# Nanobody mutations against a polymerase nucleotidyl transferase domain

The target is a polymerase nucleotidyl transferase domain-containing protein from the PVC group.

Target sequence: MACEQAAAVYGESAMRLEELKKHTKRLCEEQHVRRLDLFGSRARHDARKGSDYDFVAEFEQLAPEEFGRYYFDLLHGLEDMLHAPVDLLTYEGIRKPALRENIERQRVKIYERQD

Starting nanobody (numbered sequentially, not by an antibody scheme): QVQLQESGGGLVQAGGSLRLSCAASGTISSDYFVGWYRQAPGKERELVAGISSDGSTDYADSVKSRFTISRDNAKNTVYLQMNSLKPEDTAVYYCAAVDISGSAGAYWGQGTQVTVSS

Structure prediction before any mutation:
Amino acid sequence: MACEQAAAVYGESAMRLEELKKHTKRLCEEQHVRRLDLFGSRARHDARKGSDYDFVAEFEQLAPEEFGRYYFDLLHGLEDMLHAPVDLLTYEGIRKPALRENIERQRVKIYERQD
Amino acid sequence: QVQLQESGGGLVQAGGSLRLSCAASGTISSDYFVGWYRQAPGKERELVAGISSDGSTDYADSVKSRFTISRDNAKNTVYLQMNSLKPEDTAVYYCAAVDISGSAGAYWGQGTQVTVSS
């Protein structure tokens, strides 16, 4: 059984993953995002109709008021693009090691700024 | 778990004022960022004002100088003072919060209607 989880999740929708990456690139650049990853049921290929999209992001170093603005602008930008509910976490906000490990195990990279 | 409850909406004539409240049930710490969003019929939800954990504020250009966001940590409440209201301010106003110290993502209230008559 050699099917990778990420490939299995997006095998039928390989074009959709590339479109997702393409459409989020500008949004991430505008909202000062360093990295954006998909996780949860959409990454695992077990989402039900109407399931949320789960993302975790790392932002650039931002002033506190900039973080709030860019966080919600990113959240709403993703919801508008996907026409679906979005849960958006940040790597800095995750305090529980087990949750972080679970996300890292299943995550699918959507965007990463080239430095 | 945090639940948000908006209040203070209603019908007001243009030029009038309203004060919206967003009360949190449960523990809300200085680690929350809180924003007010609004959605008019047929339009997308837009940020109106936000307040960060250090008290810094941010406003949409369309409401600068007319709206003021503030926070009362003792009451777990964020306020939006809306002055010089215009018909284009008519919308459902939502309170949203994000816990930067946790894994819960954003919380949303149910919304409160603001209607500004000409």

All structures and outcomes here come from a predictive model, and real binding may differ.

## Gly102→Ser/Ser103→Pro

In the binder's CDR3, Gly102 grazes target Gly93, and Ser103 grazes target Leu89, Gly93 and Leu99. Changing both is predicted to be harmful, so the starting design remains the baseline. The variant has no reliable pose, leaving no contacts to explain the loss.

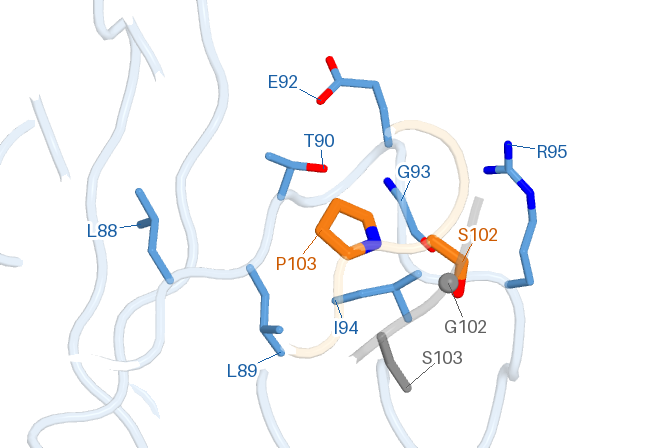
Gly102→Ser/Ser103→Pro laid onto the baseline pose near target Gly93 and Arg95, with old side chains gray, new ones orange and target residues blue. Each close-up shows one of several predicted models, with close polar atoms joined by dashes; only those that persist from model to model count as bonds in the text.

## Phe33→Asp/Asp58→Ile

Phe33 in CDR1 rests on target Gly68, while Asp58 in CDR2 forms a salt bridge with target Arg69. This variant comes out behind in the prediction and is dropped. The model cannot place it confidently. Losing either the aromatic ring or the charge pair could be responsible.

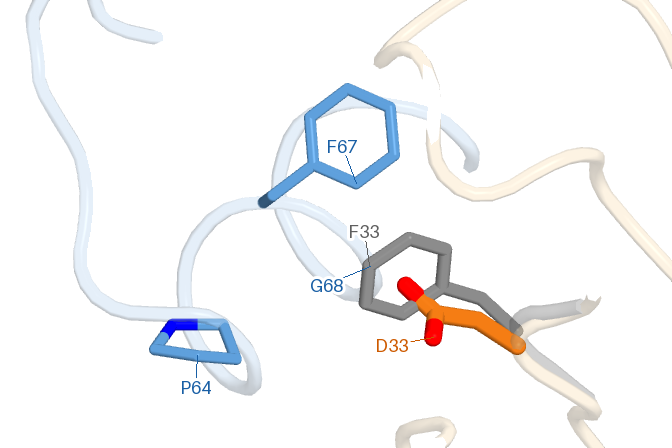
Phe33→Asp laid onto the baseline pose, with target Pro64, Phe67 and Gly68.

## Ser103→Pro

Ser103, lightly touching target Leu89, Gly93 and Leu99, now changes alone. The mutation is predicted to be neutral, and the baseline stays. Proline just brushes Gly93, and framework Arg45 gains a salt bridge with target Glu79. Proline alone evidently does not account for the earlier loss with Gly102→Ser.

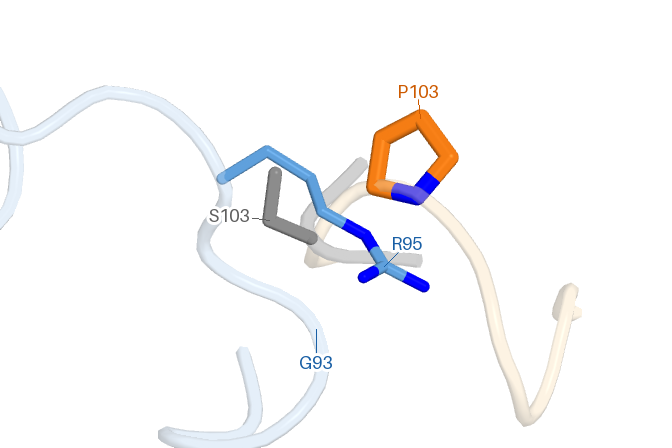
Ser103→Pro near target Gly93 and Arg95, with the old binder laid onto the new pose.

## Ser56→Gly

Ser56 in CDR2 lies against target Glu65. Glycine here is predicted to be helpful and joins the baseline. It hardly reaches Glu65, so added contact is not the explanation. Glycine may relieve crowding or let the loop turn more easily.

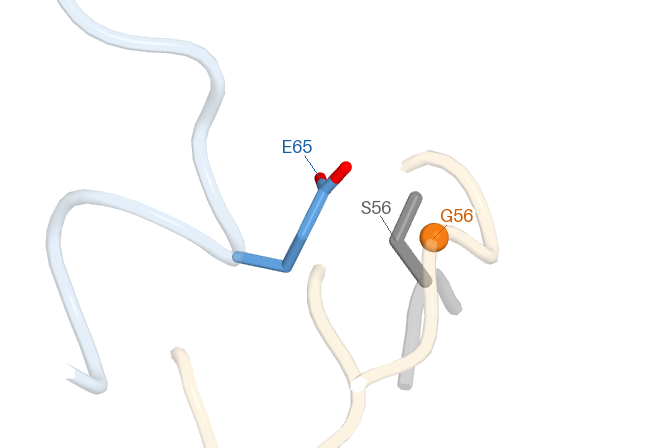
Ser56→Gly beside target Glu65.

## Ile100→Arg/Ala104→His

In CDR3, Ile100 packs against target Pro64 and Phe67, and Ala104 skims target Leu89. The pair comes out ahead in the prediction, and both mutations are carried forward.

Arg100 keeps the Phe67 contact and adds a main-chain hydrogen bond with the backbone of target Gly93. His104 still only skims Leu89. Arginine's long stem can pack against a ring while its charged tip stays exposed, which may suit this site, but the two mutations are not separated here.

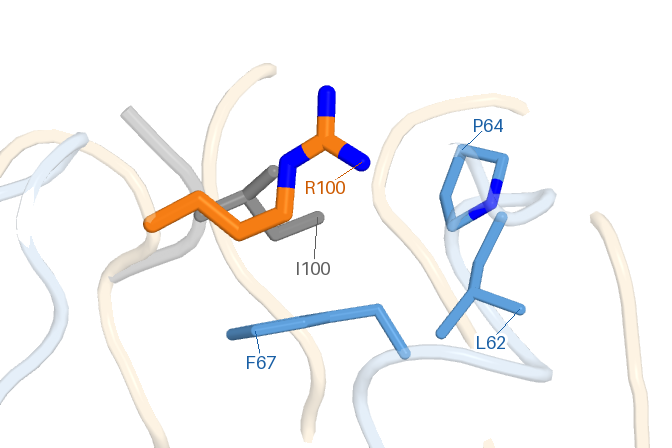
Ile100→Arg with target Leu62, Pro64 and Phe67.

## Asp54→Glu/Ser101→Gly

Asp54 in CDR2 sits on target Pro64, close to the like charge of target Glu65. Ser101 in CDR3 brushes target Gly93 and Arg95. The changes are predicted to be harmless but bring no gain, and are not kept. Glu54 retains Pro64 without the close approach to Glu65, and Gly101 makes the same faint contacts as serine. That repulsion may be only a minor cost.

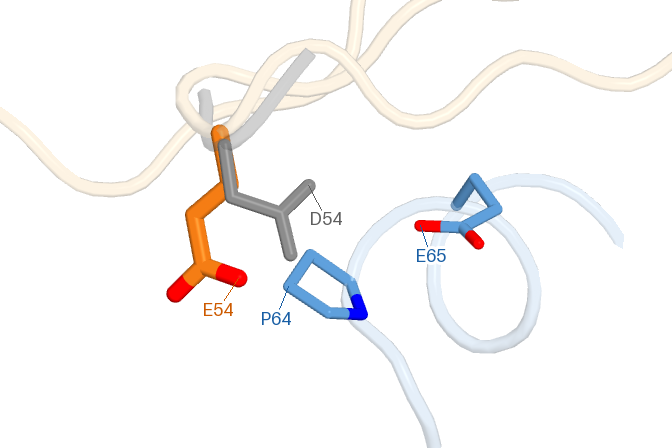
Asp54→Glu with target Pro64 and Glu65.

## Asp54→Gly/Arg100→Lys

Asp54 contacts target Pro64, while Arg100 packs on target Phe67 and bonds to the Gly93 backbone. The prediction puts this variant behind the baseline.

Gly54 has no stable contact. Lys100 keeps Phe67 and trades the backbone bond for a salt bridge with target Glu92, while binder Asp58 gains packing on target Arg69. The new contacts apparently fail to offset the losses, though either mutation could be the cause.

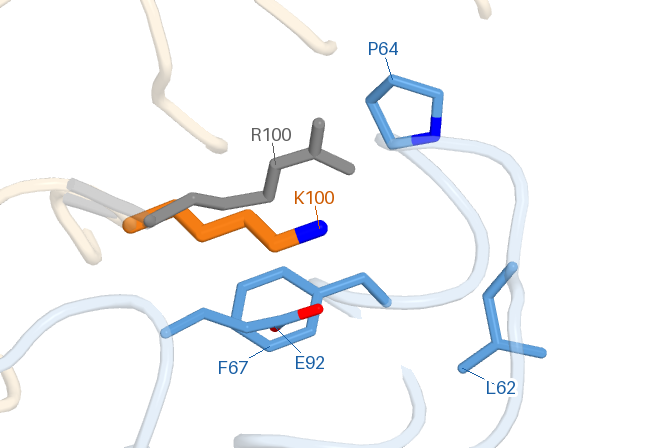
Arg100→Lys with target Leu62, Pro64, Phe67 and Glu92.

## Arg100→Ile/Ser101→Thr

Arg100 holds target Phe67 and Gly93, and Ser101 lightly touches target Gly93 and Arg95. Replacing them is predicted to be strongly damaging, so the baseline stands.

Ile100 still meets Phe67 but lacks the Gly93 bond. The backbone of Thr101 bonds to target Thr90, and binder Asp54 loses target Pro64. A short, branched residue at 100 may hold the loop less well, although threonine could contribute to the loss.

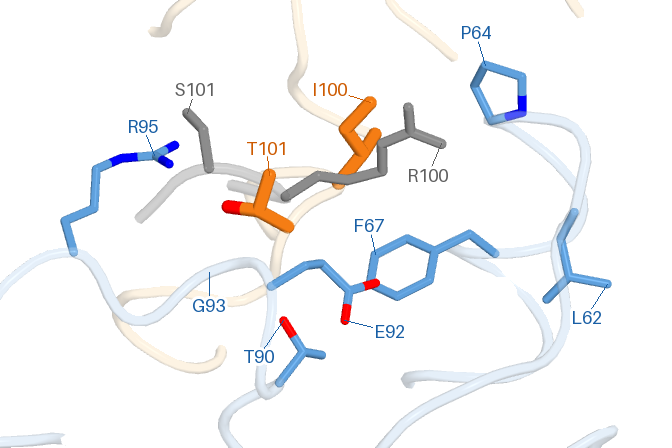
Arg100→Ile/Ser101→Thr with target Phe67, Thr90, Gly93 and Arg95.

## Arg100→Ile/Ser103→Phe

In the baseline, Arg100 and Ser103 both make backbone hydrogen bonds with target Gly93, and Arg100 also covers target Phe67. This variant falls far behind in the prediction and is discarded.

Ile100 packs against target Pro64 and Phe67, and Phe103 against target Ile94 and Leu99. Both Gly93 bonds disappear, as does binder Asp54's contact with Pro64. Two large losses now share Arg100→Ile, which suggests, without proving, that arginine matters.

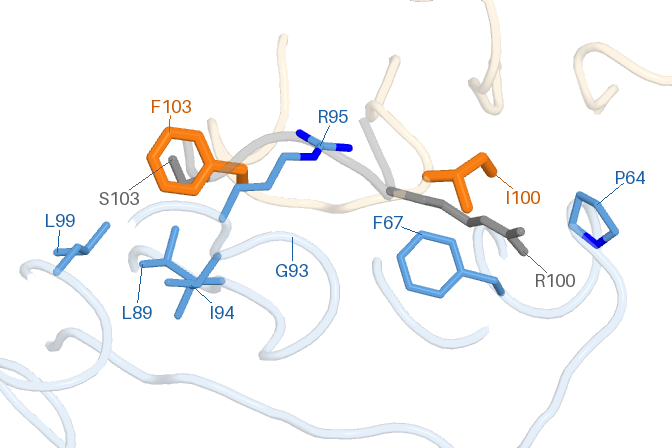
Arg100→Ile/Ser103→Phe with target Pro64, Phe67, Ile94 and Leu99.

## His104→Leu

His104 makes only glancing contact with target Leu89. Leucine is predicted to be deleterious, so histidine stays. Leu104 packs against target Ile94 and Leu99, a chemically reasonable match that does not explain the outcome. Reaching that patch may pull CDR3 out of a better position.

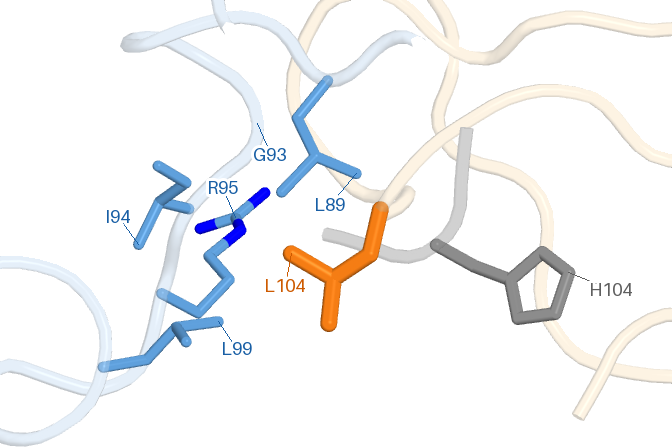
His104→Leu with target Leu89, Ile94 and Leu99.

## Gly102→Pro/Ser103→Thr

Gly102 grazes target Gly93, Ile94 and Arg95, while Ser103 bonds to the Gly93 backbone. The model predicts the pair to be harmful, and it is set aside.

Thr103 preserves the bond, and Pro102 still grazes Gly93 and Arg95. Binder Asp58 gains contact with target Glu65, and framework Glu44 is no longer close to the like charge of target Asp80. These small shifts offer no clear cause. Proline beside a branched residue might restrict the loop too much.

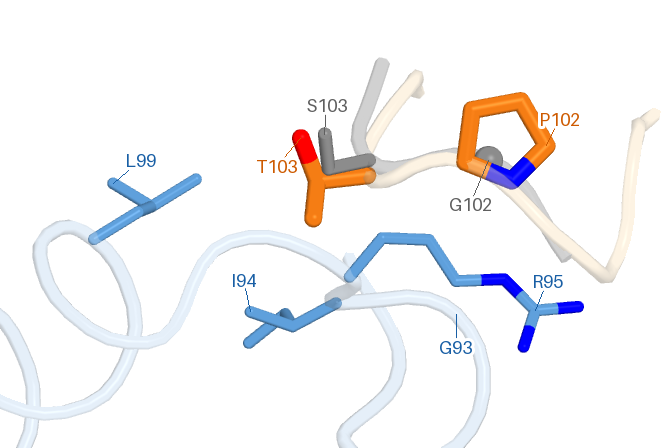
Gly102→Pro/Ser103→Thr with target Gly93, Ile94, Arg95 and Leu99.

## Phe33→Glu/Gly102→Thr

Phe33 now lies across target Glu65, Gly68 and Phe72, and Gly102 skims target Gly93, Ile94 and Arg95. The variant is predicted to be severely damaging and is not adopted. No dependable pose emerges. Glutamate would replace ring packing with a negative charge near Glu65, a plausible cause, though Thr102 may add to it.

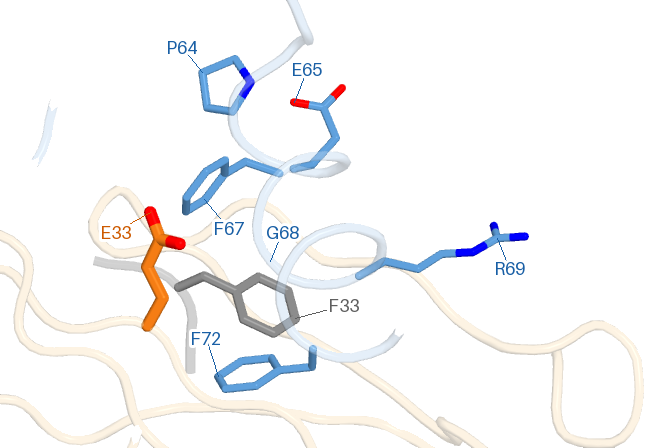
Phe33→Glu with target Glu65, Gly68 and Phe72.

## Asp58→Ile/Ser103→Pro

Asp58 forms a salt bridge with target Arg69, and Ser103 a backbone bond with target Gly93. Together the mutations are predicted to be advantageous, and both enter the baseline.

Ile58 packs against Arg69, probably along its nonpolar stem. Pro103 loses the bond and only brushes target Leu89 and Gly93. Meanwhile, binder Arg100 gains packing on target Glu92 and a hydrogen bond from its backbone to target Thr90. Proline may reshape the loop to Arg100's benefit, but it was neutral alone on the starting design, so neither mutation can claim the gain.

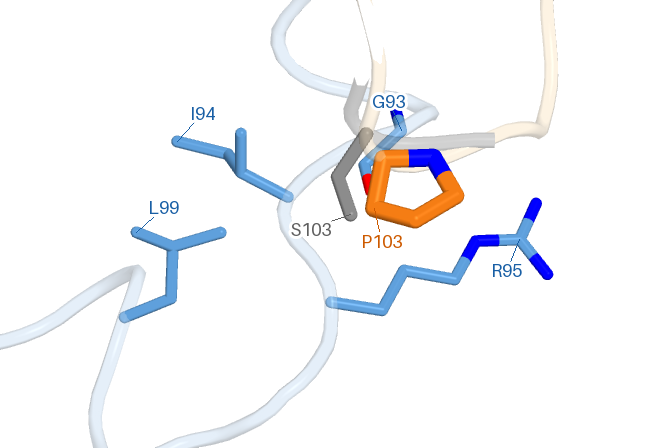
Ser103→Pro with target Gly93, Ile94, Arg95 and Leu99.

## Phe33→Leu

Phe33 covers target Glu65, Gly68 and Phe72. With leucine, the design comes out far behind in the prediction, so phenylalanine is retained. The model finds no convincing pose. This single mutation suggests that hydrophobicity is not enough: glycine leaves a flat spot on the target helix that a broad ring probably fills better. That also fits the losses in variants carrying Asp33 or Glu33.

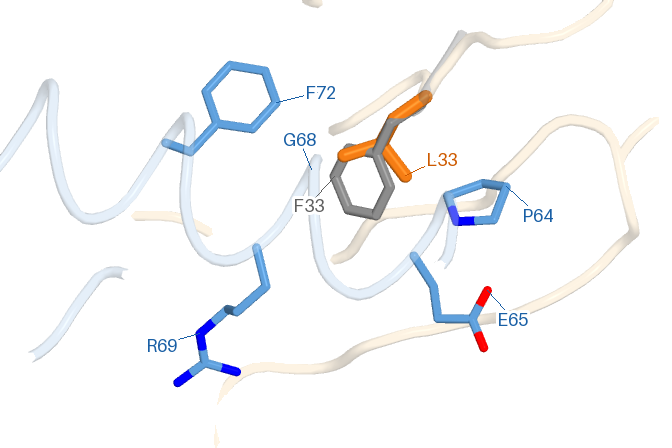
Phe33→Leu with target Glu65, Gly68 and Phe72.

## Ser101→Tyr

Ser101 lies at the margin of target Glu92, Gly93 and Arg95. Tyrosine is predicted to be tolerated, with no advantage, and the baseline is unchanged. Tyr101 packs against Glu92, binder Arg100 bonds to the backbone of target Glu60, and binder Asp31 is no longer near Glu92. Position 101 seems peripheral enough that extra contact matters little.

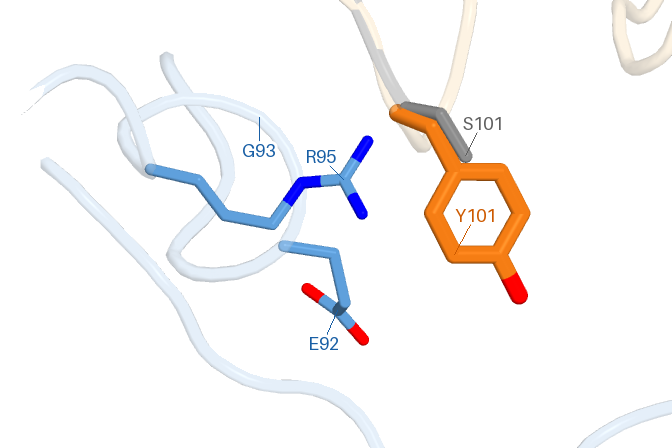
Ser101→Tyr with target Glu92, Gly93 and Arg95.

## Ser101→Tyr/Gly102→Ser

Ser101 skims target Glu92, Gly93 and Arg95, and Gly102 skims target Thr90 and Gly93. This combination is predicted to be neutral and is not carried forward.

Tyr101 again meets Glu92, and Ser102 keeps glycine's light contacts. Binder Asp31 is again clear of Glu92, while framework Leu47 loses target Arg69. Ser102 with Pro103 was harmful in the starting design, so its effect appears to depend on the surrounding sequence.

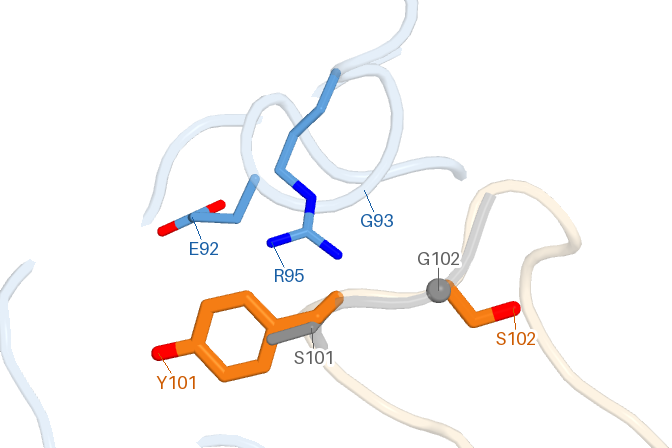
Ser101→Tyr/Gly102→Ser with target Glu92, Gly93 and Arg95.

## Arg100→Val/His104→Pro

Arg100 packs against target Phe67 and Glu92, hydrogen-bonds to the backbone of target Leu62, and bonds through its own backbone to target Thr90. His104 grazes target Leu89. The variant is predicted to be highly deleterious and is dropped.

Val100 keeps only Phe67, while Pro104 packs on Leu89. Binder Asp54 loses target Pro64, binder Ala106 loses its backbone bond to target Tyr71, and binder Asp31 leaves the vicinity of Glu92. Valine probably cannot span arginine's network, and proline may also distort the loop.

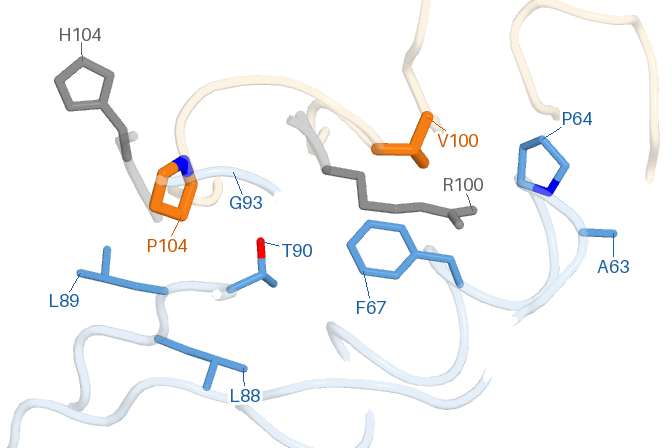
Arg100→Val/His104→Pro with target Phe67, Leu89 and Thr90.

## The resulting design and what the target favors

The best design carries Ser56→Gly/Asp58→Ile/Ile100→Arg/Ser103→Pro/Ala104→His. It comes out far ahead of the start in the prediction, with moderate confidence in its interface.

Final sequence: QVQLQESGGGLVQAGGSLRLSCAASGTISSDYFVGWYRQAPGKERELVAGISSDGGTIYADSVKSRFTISRDNAKNTVYLQMNSLKPEDTAVYYCAAVDRSGPHGAYWGQGTQVTVSS

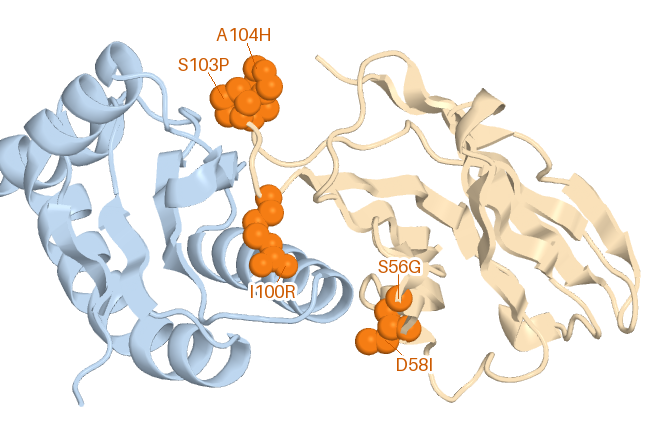
The final complex, with the target pale blue, the binder pale orange and side chains that differ from the start as orange spheres.

The predictions favor nonpolar and aromatic cover over the target helix bearing Phe67, Gly68, Tyr71, Phe72 and His76. Binder Phe33 has the clearest support, since even leucine cannot substitute. Binder Tyr37, Ala96, Val98, Ala106 and Trp108 also pack around target Phe72, although none was varied.

At binder position 100, the predictions favor arginine, which combines packing on target Phe67 with hydrogen bonding. Every variant replacing it falls behind, though each has a second mutation. In CDR2, they favor glycine at 56 and retain a side chain at 54 against target Pro64. Isoleucine at 58, introduced with Pro103, shows that target Arg69 can be met by packing instead of a salt bridge.

Position 101 accepts small or large side chains, while glycine at 102 and histidine at 104 remain the safest predicted choices. The predictions argue against losing the ring at 33, shortening residue 100, or adding hydrophobic bulk toward target Ile94 and Leu99 merely to gain contact.